# Tuning a nanobody against the antiterminator Rof

The starting design was a 115-residue nanobody aimed at the transcriptional antiterminator Rof from Acidithiobacillus. Nothing was tested at the bench: all structures and effects on binding are model predictions.

Target sequence: MHSAYKPISCELHSALELAAMRRRPARLHMTDGSWQDGIILDVWTEQGREWLCLRRLDGDVEIDLTHIQQVQENTAS

Starting nanobody: QVQLQESGGGLVQPGGSLRLSCAASGSISSFLLVGWYRQPPGKQREWVATIWGNGNLDYADSVKGRFAISRDNAKNTVYLQMNDLKPEDTAVYYCNAWGGDDNSWGQGTQVTVSS

Modelled complex:
Amino acid sequence: MHSAYKPISCELHSALELAAMRRRPARLHMTDGSWQDGIILDVWTEQGREWLCLRRLDGDVEIDLTHIQQVQENTAS
Amino acid sequence: QVQLQESGGGLVQPGGSLRLSCAASGSISSFLLVGWYRQPPGKQREWVATIWGNGNLDYADSVKGRFAISRDNAKNTVYLQMNDLKPEDTAVYYCNAWGGDDNSWGQGTQVTVSS
């Protein structure tokens, strides 16, 4: 009854896709208040949900995009 | 904030080799990763290689087997050994050290591969 999928904003989705394409370091601010640091390897849709693969120091993880509040991509000076 | 300076660029013939250095003003071992990027003439800056704090290495497909990234923590320096250079490798090469909320770029070193 109460589970509804709410995709992230187009702005955030585009930022994640650009970060993956550029292979620049990114910092993800998660909805639970934690931070995830690494390089985004891929962003994809599977069975109506959006995912990314983040390569971290201690291994690769798959993250549901709805768990991401903000991305901070390393930008060129 | 750590300062980075690249060196070792120059003019080289196709098939030649160069070693780039990225010297840091402080401890480089405290960063999560250090990466090399390059900007070819008239193009956007593109990723080349990454060395992680634990020593793991990643390479762009276009340079695998020809380039090798390494680190000397005692010298606070990251290297990019470039072998079998091709005209397509012509670019300004930049290093980046990143630790999540700490981010440093060097000013770049020119590599030109021409006969």

Residues are numbered sequentially along each chain, without an antibody numbering scheme.

The nanobody's CDR1 and CDR2 lay across the target's strands and an adjoining loop, with Leu32, Leu33 and Trp52 providing packing and Asp58 forming a salt bridge to target Arg55. Framework residues Tyr37 and Trp47 met target Arg23, while Arg45 sat near the like-charged target Arg24. In CDR3, Trp98 covered the target around Pro25, and Asn96 and Asn103 hydrogen-bonded to target Asn74. This design was the first lead, and all mutations below are in the nanobody.

## 1. Trp52Leu and Asn96Val

Trp52 in CDR2 packed against target Gly38, Ile39 and Arg55 through Leu57; Asn96 in CDR3 hydrogen-bonded to target Asn74. The mutant was a far poorer predicted binder, with no reliable pose. Leucine offers less surface than tryptophan and valine has no polar side chain, so either change could be responsible.

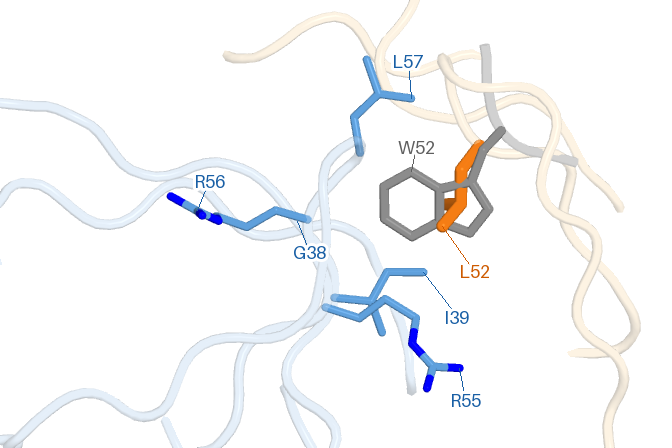
Trp52Leu, laid onto the earlier pose beside target Gly38, Ile39 and Arg55 to Leu57, with the old side chain gray, the new one orange and target residues blue. These views use one predicted model apiece and draw its polar contacts as dashes; the text goes by what most predictions agree on, which may be fewer bonds.

## 2. Asn96His and Trp98Met

Alongside Asn96 and its bond to target Asn74, this mutant replaced Trp98, which rested on target Pro25, Ala26, Arg27, Asp37 and Asn74. Predicted binding was much weaker, and the complex could not be placed confidently. Losing a flat ring may have hurt, though the histidine could also be at fault.

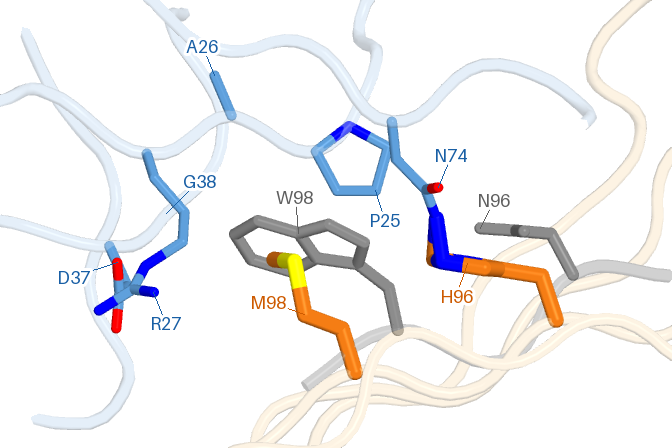
Trp98Met and Asn96His near target Pro25 to Arg27, Asp37 and Asn74.

## 3. Asn56Ile, Trp98Glu and Gly100Tyr

Asn56 in CDR2 had no steady partner, Trp98 covered the target's Pro25 patch, and Gly100 in CDR3 grazed target Arg27 and Asp37. The modelled interface deteriorated sharply, leaving no dependable pose. Glutamate may suit a packing site beside target Asp37 poorly, but it was not tested alone.

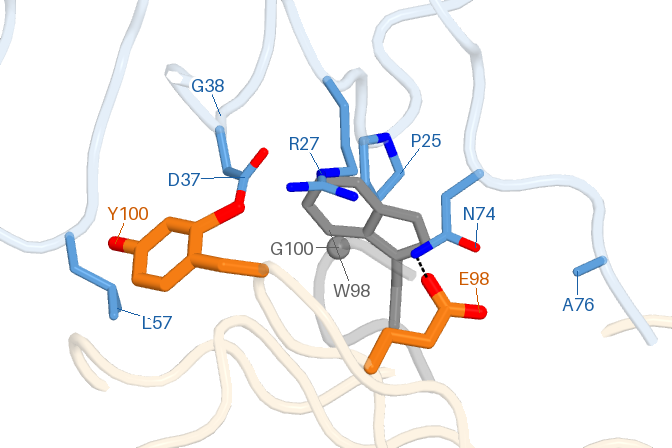
Trp98Glu and Gly100Tyr near target Pro25, Arg27, Asp37 and Asn74.

## 4. Thr50Trp and Asn103Glu

Thr50 in CDR2 only brushed target Ile39, and Asn103 hydrogen-bonded to target Asn74. The modelled interface improved, making this mutant the current lead.

Trp50 packed on target Pro25 and Ile39, while Glu103 formed a salt bridge with target Arg24 and lay against Asn74. Target Arg24 also gained a hydrogen bond from Tyr37 and was no longer close to the nanobody's Arg45, although Asn96 and Trp98 lost hold of target Asn74. Better charge pairing is a plausible reason, but the two mutations arrived together.

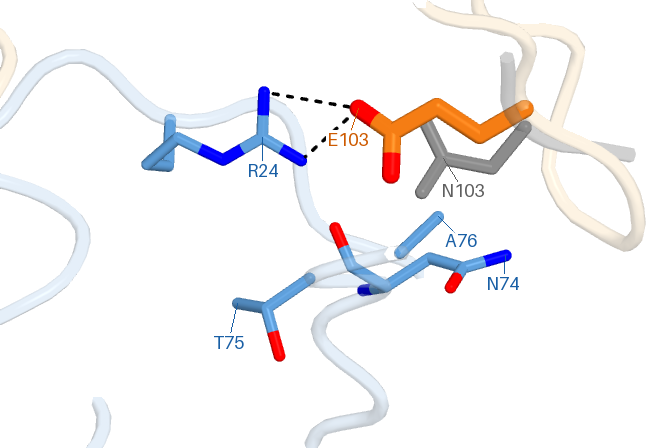
Asn103Glu with target Arg24 and Asn74 to Ala76.

## 5. Asn54Arg

Asn54 in CDR2 packed against target Leu57. With arginine there, predicted binding became far weaker and no trustworthy pose emerged. A long, charged side chain may fit badly where compact asparagine could approach the target's backbone.

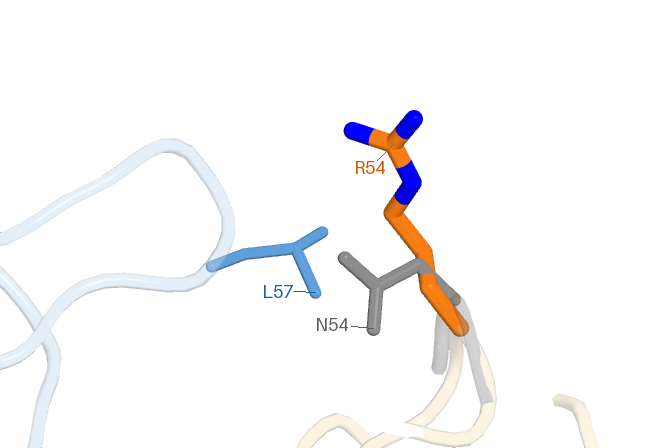
Asn54Arg beside target Leu57.

## 6. Gly100Asp

Gly100 made only glancing contact with target Arg27, Asp37 and Gln72. This was a much poorer predicted binder, lacking a confident pose. The loop may need glycine's flexibility, or the new carboxylate may be repelled by target Asp37.

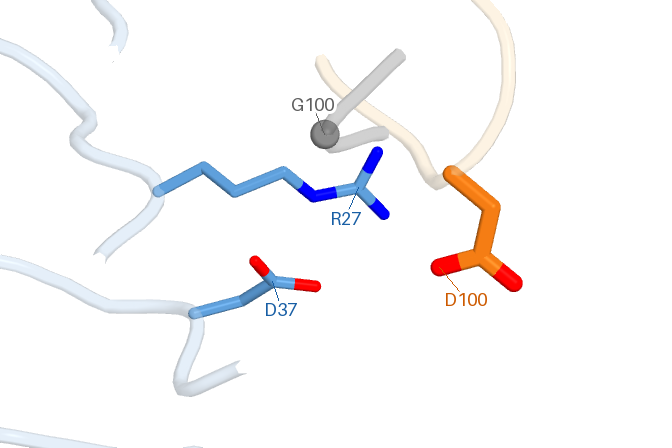
Gly100Asp near target Arg27 and Asp37.

## 7. Trp98Phe, Asp101Gly and Asp102Ile

In CDR3, Trp98 lay on target Pro25 through Arg27 and Asp37, Asp101 formed a salt bridge with target Arg27, and Asp102 skimmed target Asn74. Predicted binding was stronger, and all three mutations entered the current lead.

Phe98 kept the packing on target Pro25, Ala26 and Asp37. Gly101 gave up the salt bridge but hydrogen-bonded through its backbone to target Gln72, while Ile102 hardly touched the target. Framework Trp105 settled onto target Arg24, although Tyr37 lost its bond to that residue and Trp50 left target Pro25. A smaller ring and a more flexible loop may have let CDR3 seat better.

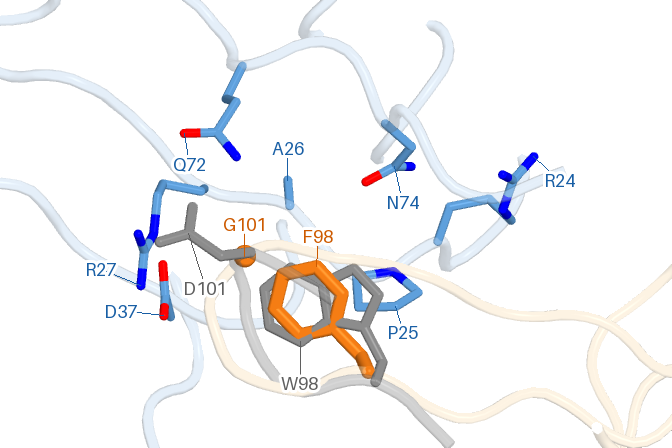
Trp98Phe and Asp101Gly with target Arg24 to Arg27, Asp37 and Gln72.

## 8. Phe98Tyr and Gly100Leu

Phe98 packed on target Pro25, Ala26 and Asp37, and Gly100 brushed target Arg27. The modelled interface deteriorated. Tyr98 hydrogen-bonded to target Asp37 and packed on Pro25 and Asn74, but left Ala26; Leu100 added little contact. CDR3 gained backbone bonds to target Thr75 and Ser77, while the Gly101 bond to target Gln72 and the Trp105 packing on target Arg24 disappeared. The loop seems to have shifted to a less favorable position.

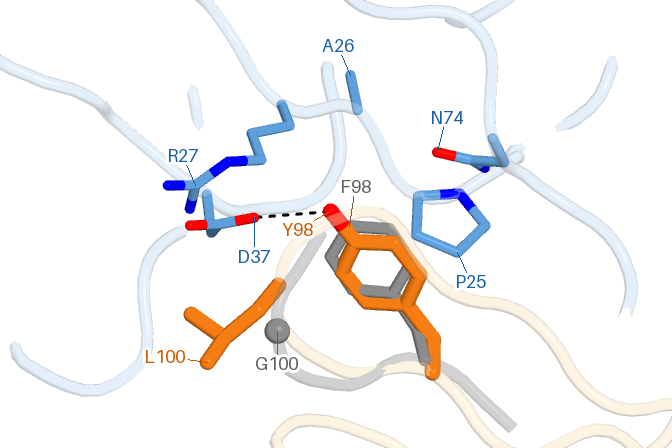
Phe98Tyr and Gly100Leu near target Pro25 to Arg27, Asp37 and Asn74.

## 9. Trp50Thr

Trp50, now resting on target Arg23 and Ile39, was returned to threonine. The result was a better predicted binder and became the current lead. Thr50 only grazed target Ile39, but Tyr37 gained packing on target Arg23, perhaps using the space freed. The bulky ring was thus unhelpful in this background, which suggests that Glu103 drove the gain in mutant 4.

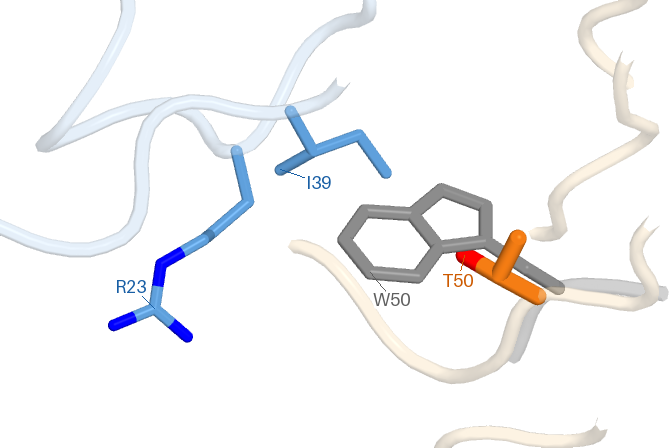
Trp50Thr beside target Arg23 and Ile39.

## 10. Leu33Phe and Asn54Leu

Leu33 in CDR1 packed on target Pro25 and Ile39, while Asn54 touched target Leu57 and hydrogen-bonded to its backbone. Predicted binding fell steeply, and the pose became uncertain. Leucine cannot make that side-chain bond, and phenylalanine may crowd its site; their effects could not be separated.

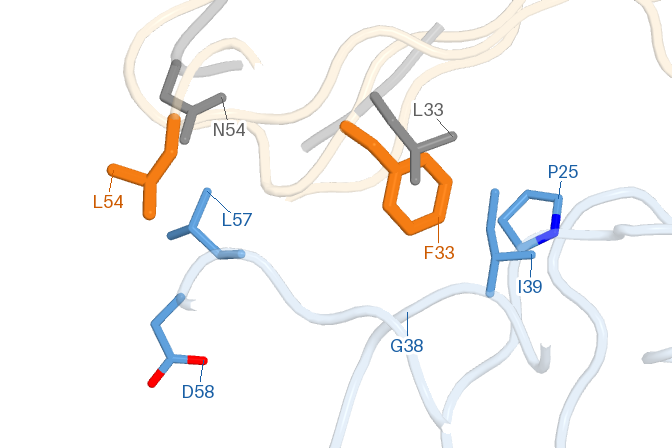
Leu33Phe and Asn54Leu near target Pro25, Ile39 and Leu57.

## 11. Phe98Trp

Phe98, seated on target Pro25, Ala26 and Asp37, was changed back to tryptophan. The modelled interface deteriorated greatly. Trp98 retained target Pro25 and Ala26 but lost Asp37, a small change for so large a drop. Since earlier leads accommodated tryptophan, the preference for the smaller ring may depend on the remodelled CDR3.

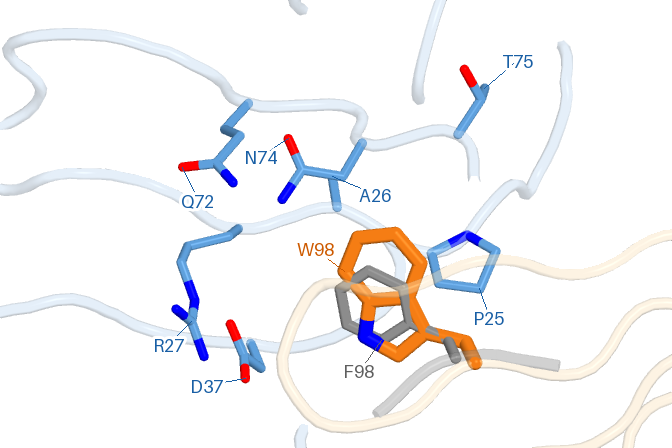
Phe98Trp among target Pro25 to Arg27, Asp37 and Gln72.

## 12. Asn96Arg

By this stage Asn96 only brushed target Pro25. The mutant was a far poorer predicted binder, with no credible pose. Arginine may be too long for this spot, and would bring positive charge toward an arginine-rich target loop.

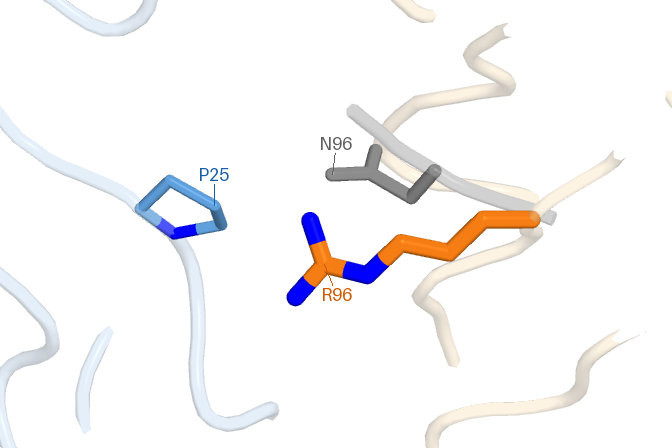
Asn96Arg beside target Pro25.

## 13. Gly101Met

Gly101 hydrogen-bonded to target Gln72 through its backbone. Methionine made predicted binding weaker. The bond was lost, and Met101 merely skimmed target Arg27 and Gln72. Glycine probably permits a backbone shape that residues with side chains adopt less readily.

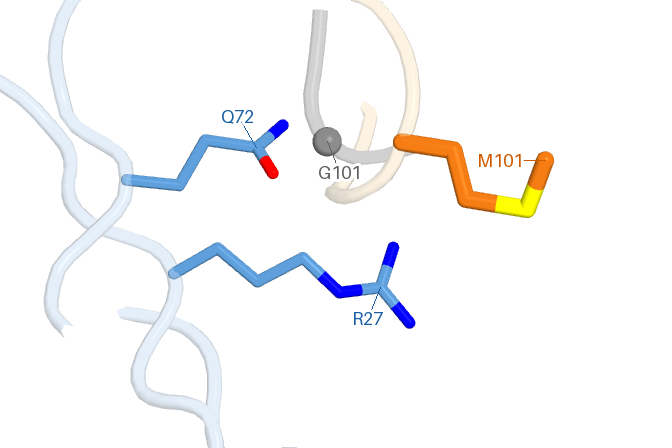
Gly101Met near target Arg27 and Gln72.

## 14. Leu32Phe

Leu32 in CDR1 packed against target Asp37 and Leu57. The mutant was a poorer predicted binder. Phe32 kept both partners, but Phe98 lost its packing on target Ala26, suggesting that the added bulk nudged CDR3 aside.

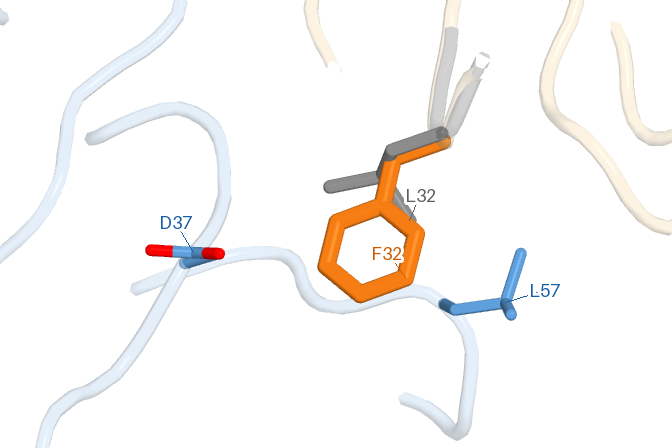
Leu32Phe with target Asp37 and Leu57.

## 15. Gly53Tyr and Phe98Tyr

Gly53 in CDR2 lightly touched target Leu57, and Phe98 occupied its patch on target Pro25, Ala26 and Asp37. Predicted binding weakened. Tyr53 packed on target Leu57, but Leu32 lost target Asp37. As in mutant 8, Tyr98 bonded to target Asp37 and left Ala26. Its hydroxyl may pull the ring out of place, though tyrosine was never tried there alone.

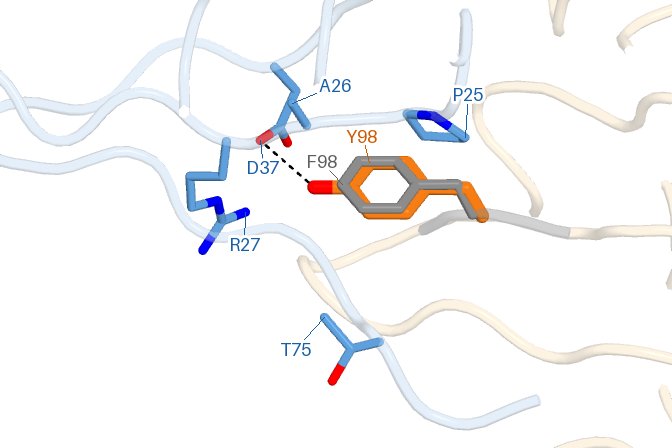
Phe98Tyr near target Pro25 to Arg27, Asp37 and Thr75.

## 16. Ile102Lys

Ile102 made only faint contact with target Thr75. Predicted binding was essentially unchanged, and the current lead kept isoleucine. Lys102 found no steady partner, consistent with a position that faces mostly solvent.

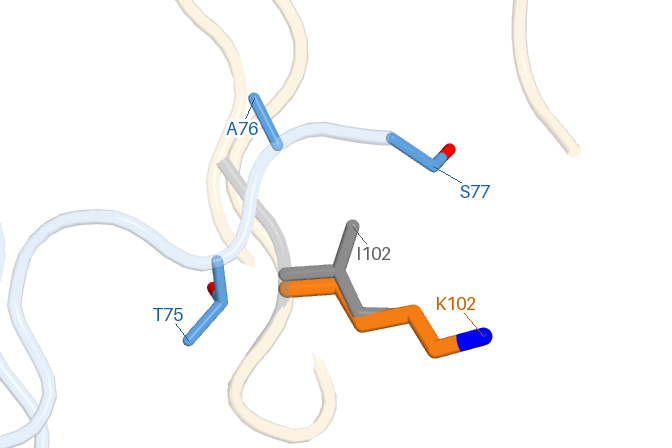
Ile102Lys near target Thr75 to Ser77.

## What the predictions favor against Rof

The best design was mutant 9, which differed from the start by Trp98Phe, Asp101Gly, Asp102Ile and Asn103Glu. It was a far better predicted binder, with a confidently modelled interface.

Final nanobody: QVQLQESGGGLVQPGGSLRLSCAASGSISSFLLVGWYRQPPGKQREWVATIWGNGNLDYADSVKGRFAISRDNAKNTVYLQMNDLKPEDTAVYYCNAFGGGIESWGQGTQVTVSS

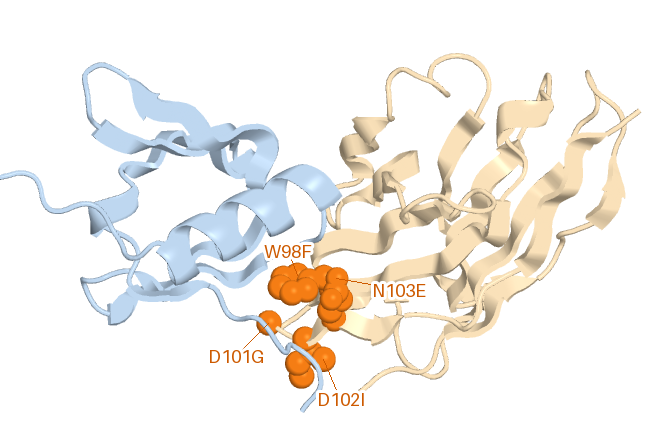
The final complex, with the target pale blue, the nanobody pale orange and side chains that differ from the start as orange spheres.

The predictions favor close-fitting hydrophobic side chains over the target's Pro25, Ala26, Asp37, Ile39 and Leu57, supplied by nanobody Leu32, Leu33, Trp52 and Phe98. The clearest preferences were leucine over phenylalanine at 32 and phenylalanine over tryptophan at 98; positions 33 and 52 were changed only alongside others.

Around that core, the best model paired acids with arginines, Glu103 with target Arg24 and Asp58 with target Arg55, while framework Tyr37, Trp47 and Trp105 packed on the target's Arg23–Arg24 loop. Polar anchors came from Asn54, bonded to the backbone of target Leu57, and Gly101, bonded to target Gln72.

The predictions also favor a small residue at nanobody position 50 and glycine at 100 and 101, whereas 102 accepted isoleucine or lysine. They argue against arginine at 54 or 96, aspartate at 100, and extra bulk or hydrogen bonds that come at the cost of existing packing.